Biochemist: What surface does this nanobody cover on its target, the RNA 2',3'-cyclic phosphodiesterase from Methylophaga?

Target: MKRLFFALWPDNNSRQQIAQINQQIFFPDIRKLIPDNLHITLVFLGNVDDAIATAVQQRAGDIIAPPISLEFNELDYWVKPKIVCLTCQRQPKAVYQLVNALTAMLAEYPVRVEQRPYRAHITLARKAKQRPELNFSPVVINADSFALVESISTEKGVRYQVRERWLLKG

Starting nanobody: EVQLVESGGGLVQAGGSLRLSCAASGSSFRFLYLRWYRQAPGKQRELVASISPRGNAFYVDSVKGRFTISRDNAENTLYLQMNSLKPEDTAVYYCWDFSYNEDGKDYWGQGTQVTVSS

The two are predicted to dock like this:
Amino acid sequence: MKRLFFALWPDNNSRQQIAQINQQIFFPDIRKLIPDNLHITLVFLGNVDDAIATAVQQRAGDIIAPPISLEFNELDYWVKPKIVCLTCQRQPKAVYQLVNALTAMLAEYPVRVEQRPYRAHITLARKAKQRPELNFSPVVINADSFALVESISTEKGVRYQVRERWLLKG
Amino acid sequence: EVQLVESGGGLVQAGGSLRLSCAASGSSFRFLYLRWYRQAPGKQRELVASISPRGNAFYVDSVKGRFTISRDNAENTLYLQMNSLKPEDTAVYYCWDFSYNEDGKDYWGQGTQVTVSS
Repeated sequence: MKRLFFALWPDNNSRQQIAQINQQIFFPDIRKLIPDNLHITLVFLGNVDDAIATAVQQRAGDIIAPPISLEFNELDYWVKPKIVCLTCQRQPKAVYQLVNALTAMLAEYPVRVEQRPYRAHITLARKAKQRPELNFSPVVINADSFALVESISTEKGVRYQVRERWLLKG
Repeated sequence: EVQLVESGGGLVQAGGSLRLSCAASGSSFRFLYLRWYRQAPGKQRELVASISPRGNAFYVDSVKGRFTISRDNAENTLYLQMNSLKPEDTAVYYCWDFSYNEDGKDYWGQGTQVTVSS
């Protein structure tokens, strides 16, 4: 079994910019995401067996989608999961095109995919008991690829490992 | 923004053939990972076939070798060629673009009825 998701994977410059925003969060018991784990989830697959993981990885190469530009200009606090995240006031058609293509491909496999309106977000912190006050310039993520990522539980917490990337050429 | 309209259904004798069409409007057809579904009376909708943007097809076991999915990106049209039809293929057939990611709602068209008489 492997715990998998598809994501946009920010470059180092964007990670540094987001890390500077995260430094403004000072609440006790809040759990900030480490810079190496910052990502934008497209579709979460959950736990899948190794044969399905291999097949999905090969089939993802059939996807054609344009490059994606996301402007993260809002701070959101999601009460139920207790997550502080950056979101987009507007999401471009390109991100919906990619998420729709991934979701449609995954229908070929016994993988349960959540069917909710897609909200692109960058998680900044978990276990947040309130919305922080933050000042930031918008973070622009220009993605020319998407990735299949494995979530690995370790004694030190969760580590994300990129398995493969595919170009967004349009 | 993309709308999909099914056509080409009808009444056919077992062993016969039909070709279903799905006409798309909108500018994004070449990016779509397209699918045919069917729903028989009293049953859940089920996947029949899918075709990737690059043209690579997937079929469920019950239709392999009898059905062929294809796409024409120049005409923005998806096809399902159905050969060697059986009474158990009787259903309403839908082509579907999954749009839940924009407004959170599933939209199914009217579909096209296929009836296979024994």

Structural biologist: It covers helical stretches around target R59 to D62 and K93 to E108, plus neighbouring loops, including I63 to P66. Numbering is sequential along each chain, with no antibody scheme. Every structure, gain, loss and tie here is computed, not measured.

Biochemist: With the starting nanobody as our template, the best design so far, what do Y33F, P53F, R54F and F98Y do?

Structural biologist: They come out far behind in the prediction, with no reliable pose. Y33 gives up the hydroxyl that hydrogen-bonds to target R59 and E108, while P53 and R54, both against target I64, become bulky rings. No single swap can be blamed.

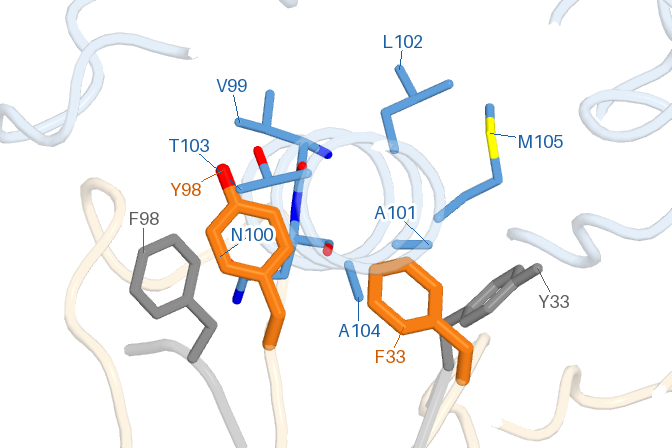
Y33F and F98Y overlaid on the template's pose near target N100 to M105, with old side chains gray, new ones orange and target residues blue. Each close-up shows one of several predicted models, with close polar atoms joined by dashes; the description keeps to bonds found in a majority of the models.

Biochemist: What about F58K in CDR2, with N101D, D103S and G104L in CDR3?

Structural biologist: Far behind again, and the placement is uncertain. F58 rests against target E108; lysine might pair with that acid, but sacrifices the ring's flat surface. The other positions only graze the target.

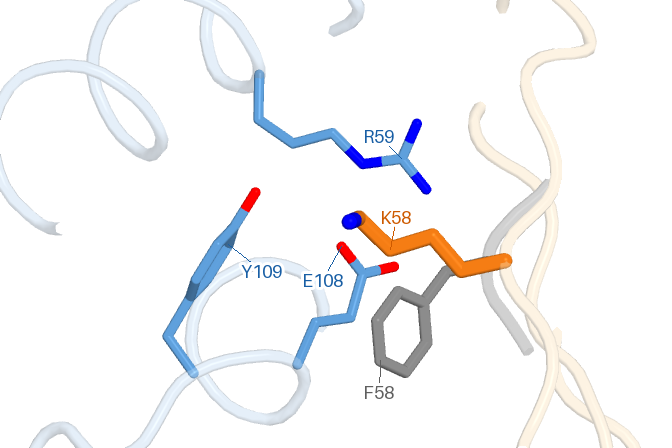
F58K beside target R59, E108 and Y109.

Biochemist: And Y33E with F58V?

Structural biologist: The pair lands well behind, without a dependable pose. Y33 lies against target I63, A101, A104 and M105, and an acid probably suits that greasy patch poorly, especially near target E108. Valine also shortens the reach of position 58.

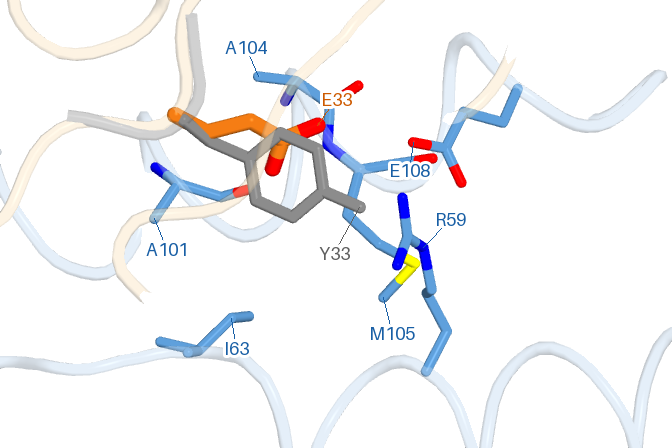
Y33E overlaid on the template's pose among target R59, I63, M105 and E108.

Biochemist: How do S52A and F58L fare?

Structural biologist: The prediction puts them far behind and settles on no pose. S52 sits against target D62, where alanine offers no hydroxyl, and leucine replaces the ring against target E108. Either loss could matter.

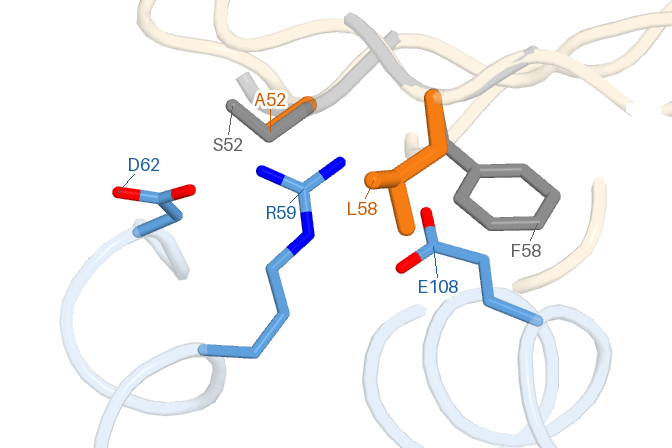
F58L and S52A overlaid on the template's pose near target R59, D62 and E108.

Biochemist: What happens with Y33L and A57V?

Structural biologist: They trail by a wide margin, with no trustworthy placement. Leucine keeps position 33 hydrophobic, but its branched shape may fit the patch poorly. A57 only brushes target R59, though valine could disturb CDR2 itself.

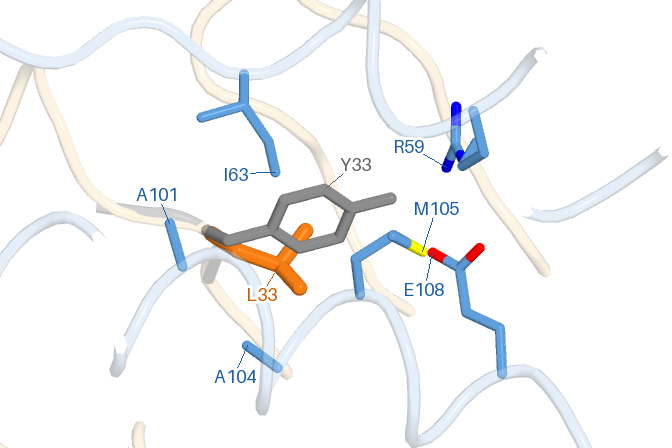
Y33L overlaid on the template's pose near target I63, A101, A104 and M105.

Biochemist: Suppose the round is F31Q and R35I?

Structural biologist: That comes out far behind, its pose unresolved. F31 covers target I64, A65, P66 and G170, a largely nonpolar surface that glutamine would probably cover less well. The long R35 side chain against target A104 goes too.

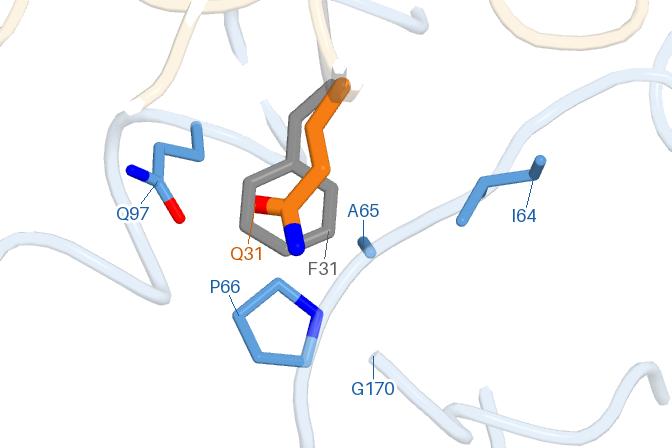
F31Q overlaid on the template's pose near target I64, A65 and P66.

Biochemist: And F31Y with Y33M, both in CDR1?

Structural biologist: These come out ahead in the prediction and enter the template. Y31 keeps a ring on target I64, A65 and P66. M33 lies against target A101, A104 and M105, without tyrosine's hydrogen bonds, so those appear dispensable. Flexible methionine may settle well here, but the contacts don't explain the gain.

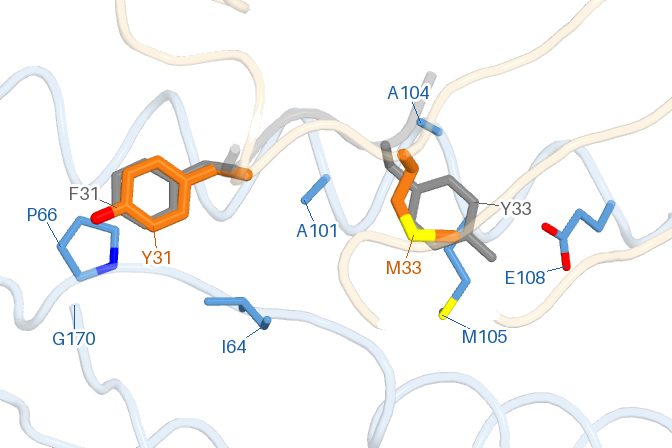
Y33M and F31Y with target I64, P66, A101, A104 and M105.

Biochemist: On that template, what of N56S, F58L, F98L and Y100W?

Structural biologist: They fall far behind, although a pose is predicted. S56 keeps the backbone hydrogen bond to target R59 but loses asparagine's bond to target D62, a plausible cost. There are new contacts, L58 with target R59, L98 with target N100, T103 and A104, and W100 with target K93, but touching more does not rescue the design.

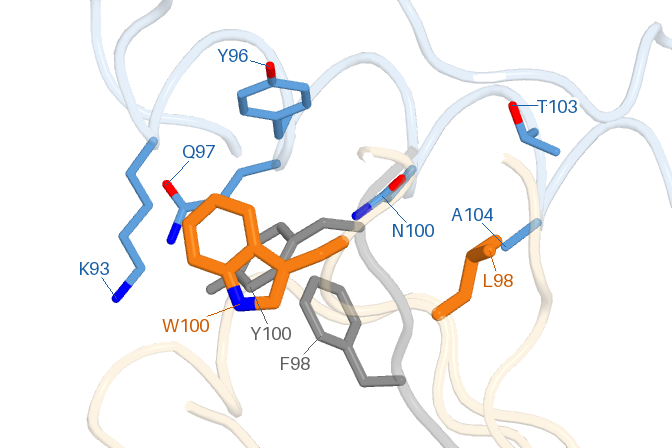
Y100W and F98L near target K93, N100, T103 and A104.

Biochemist: How about Y31I, R54Y, Y100L and D103K?

Structural biologist: The result is far behind the template, with no convincing pose. Position 31 loses its ring on the target's I64 to P66 loop. R54, which hydrogen-bonds to the backbone of target G61 and lies along acidic D62, loses its charge. Those seem likelier causes than the CDR3 swaps, at positions that hardly touch.

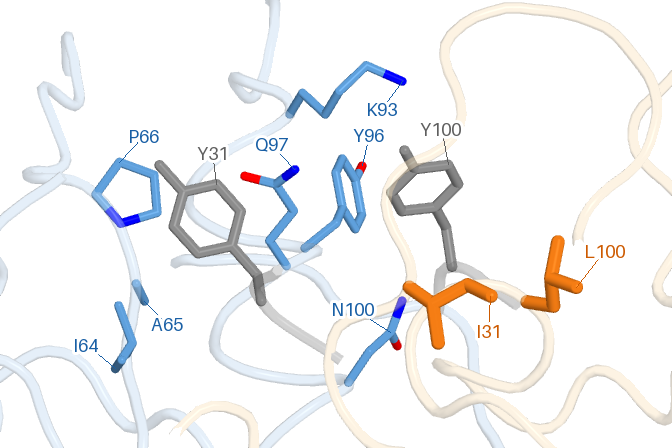
Y31I and Y100L overlaid on the template's pose near target I64, P66 and N100.

Biochemist: What do S28D, F98K, E102P and D106A give?

Structural biologist: A design that comes out ahead and becomes the template. D28 keeps serine's hydrogen bond to target Q97 and adds a salt bridge to target K93. P102 rests on target Y96, as glutamate did, and may stiffen CDR3. K98 and A106 make little or no contact, and nanobody N101 loses a backbone bond to target Y118. The credit belongs to the set.

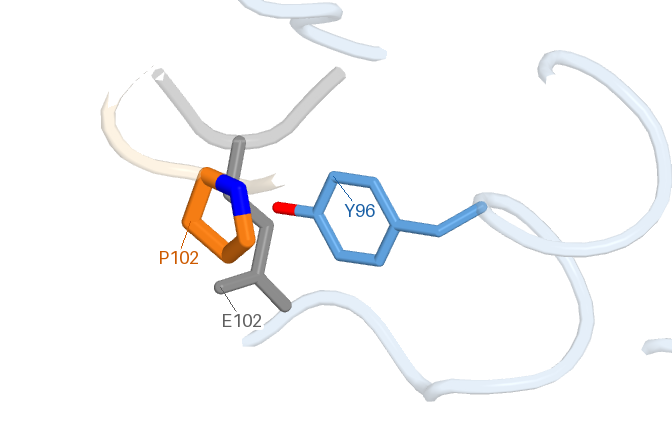
E102P against target Y96.

Biochemist: Then M33F, A57P, P102E and D103N?

Structural biologist: They finish about level in the prediction, so the template stays. F33 keeps methionine's contacts and also reaches target R59, D62 and I63, while nanobody S50 gains packing against target E108. E102 still meets target Y96, and the other two remain marginal. Small effects could be cancelling.

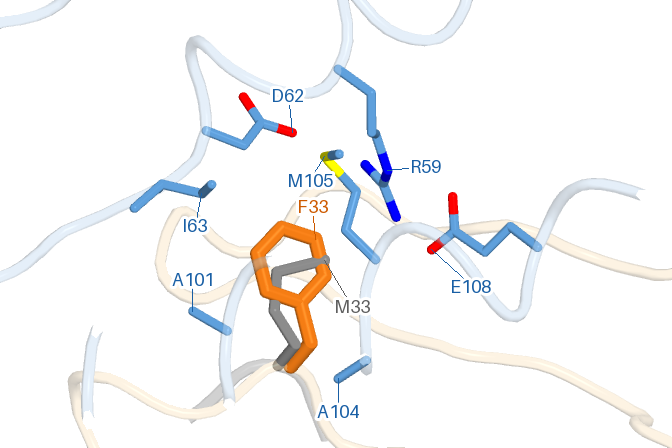
M33F among target R59, D62, I63, A101, A104 and M105.

Biochemist: What comes of M33Y, S50N, S52R and N56F?

Structural biologist: They end up far behind, with no clear placement. Tyrosine fitted position 33 at the start, so I suspect CDR2. Larger residues replace the serines against target E108 and D62, and F56 has no side-chain donor for that aspartate.

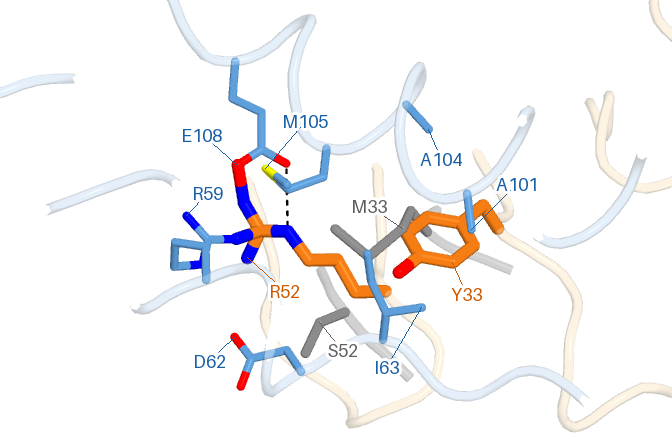
M33Y and S52R near target R59, D62, M105 and E108.

Biochemist: And the pair D28W and S50E?

Structural biologist: Also a long way behind, and no pose stands out. Tryptophan cannot form D28's salt bridge to target K93. Glutamate puts a negative charge where S50 hydrogen-bonds to target E108, so repulsion is plausible.

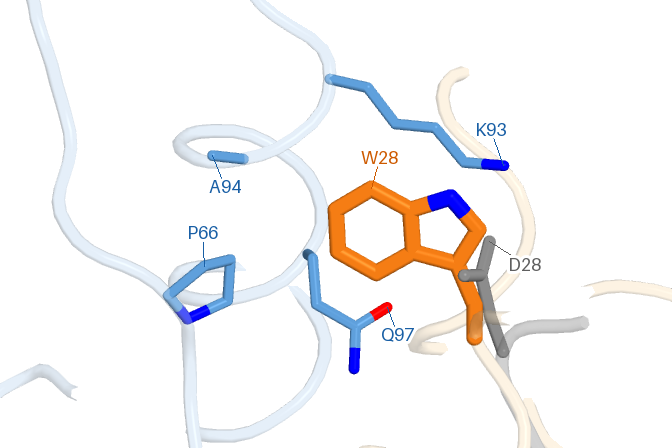
D28W near target P66, K93 and Q97.

Biochemist: Where do D28A, R30W, S50M and S52T come out?

Structural biologist: Far behind, with the pose in doubt. Alanine drops D28's polar contacts, and tryptophan replaces the arginine bonded to the backbone of target G170. M50 lacks a hydroxyl for target E108, and T52 adds bulk beside target D62. Their separate costs are unknown.

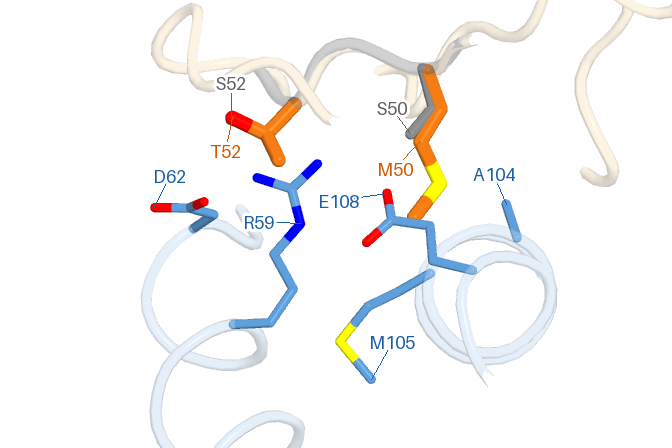
S52T and S50M overlaid on the template's pose near target D62 and E108.

Biochemist: What about L32S, M33F, N56H and S99G?

Structural biologist: The prediction places them ahead, and they join the template. F33 packs against target I63, A101 and M105, and H56 preserves asparagine's bonds to target R59 and D62. S32, like leucine, makes no steady contact. G99 gains a backbone hydrogen bond to target N100, perhaps because glycine lets CDR3 settle closer. Nanobody W96 now meets target A104, R35 trades packing there for a bond to its backbone, and K98 bonds to target T103. D28 loses its links to target K93 and Q97, so they seem optional. No swap is isolated.

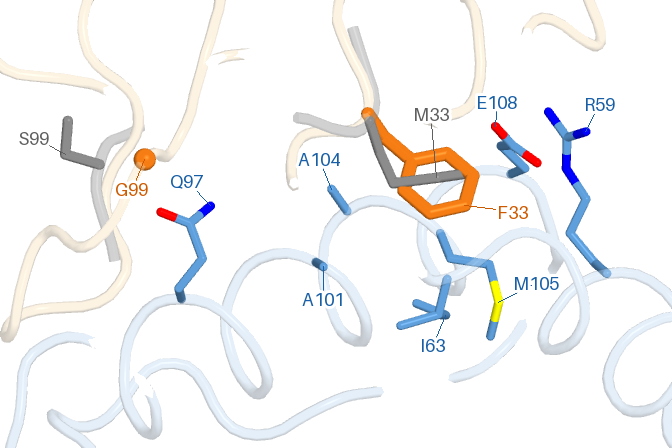
M33F and S99G near target I63, Q97, A101 and M105.

Biochemist: Which design is best overall?

Structural biologist: That last one, far ahead of the start and with a confidently predicted interface. It carries S28D, F31Y, L32S, Y33F, N56H, F98K, S99G, E102P and D106A.

Final nanobody: EVQLVESGGGLVQAGGSLRLSCAASGSDFRYSFLRWYRQAPGKQRELVASISPRGHAFYVDSVKGRFTISRDNAENTLYLQMNSLKPEDTAVYYCWDKGYNPDGKAYWGQGTQVTVSS

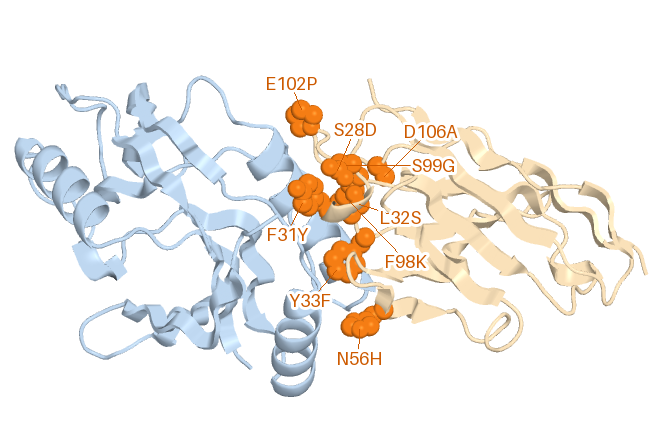
The final complex, with the target pale blue, the nanobody pale orange and side chains that differ from the start as orange spheres.

Biochemist: So what does this target want from a binder?

Structural biologist: The predictions favor an aromatic ring at nanobody position 31 over target I64 to P66, and phenylalanine or methionine at 33 on the patch around target A101 and M105. In CDR2 they favor small serines at 50 and 52 facing target E108 and D62, arginine at 54, and histidine or asparagine at 56 to bond with target D62. Nanobody R35, K98 and the G99 backbone bond along the target's N100 to A104 helix, while P102 rests on target Y96.

They disfavor designs that lose the ring at 31 or 58, enlarge those serines, put aromatics at 54, or bring acids near target E108. Since swaps always came in groups, these preferences are inferences, and real binding remains unknown.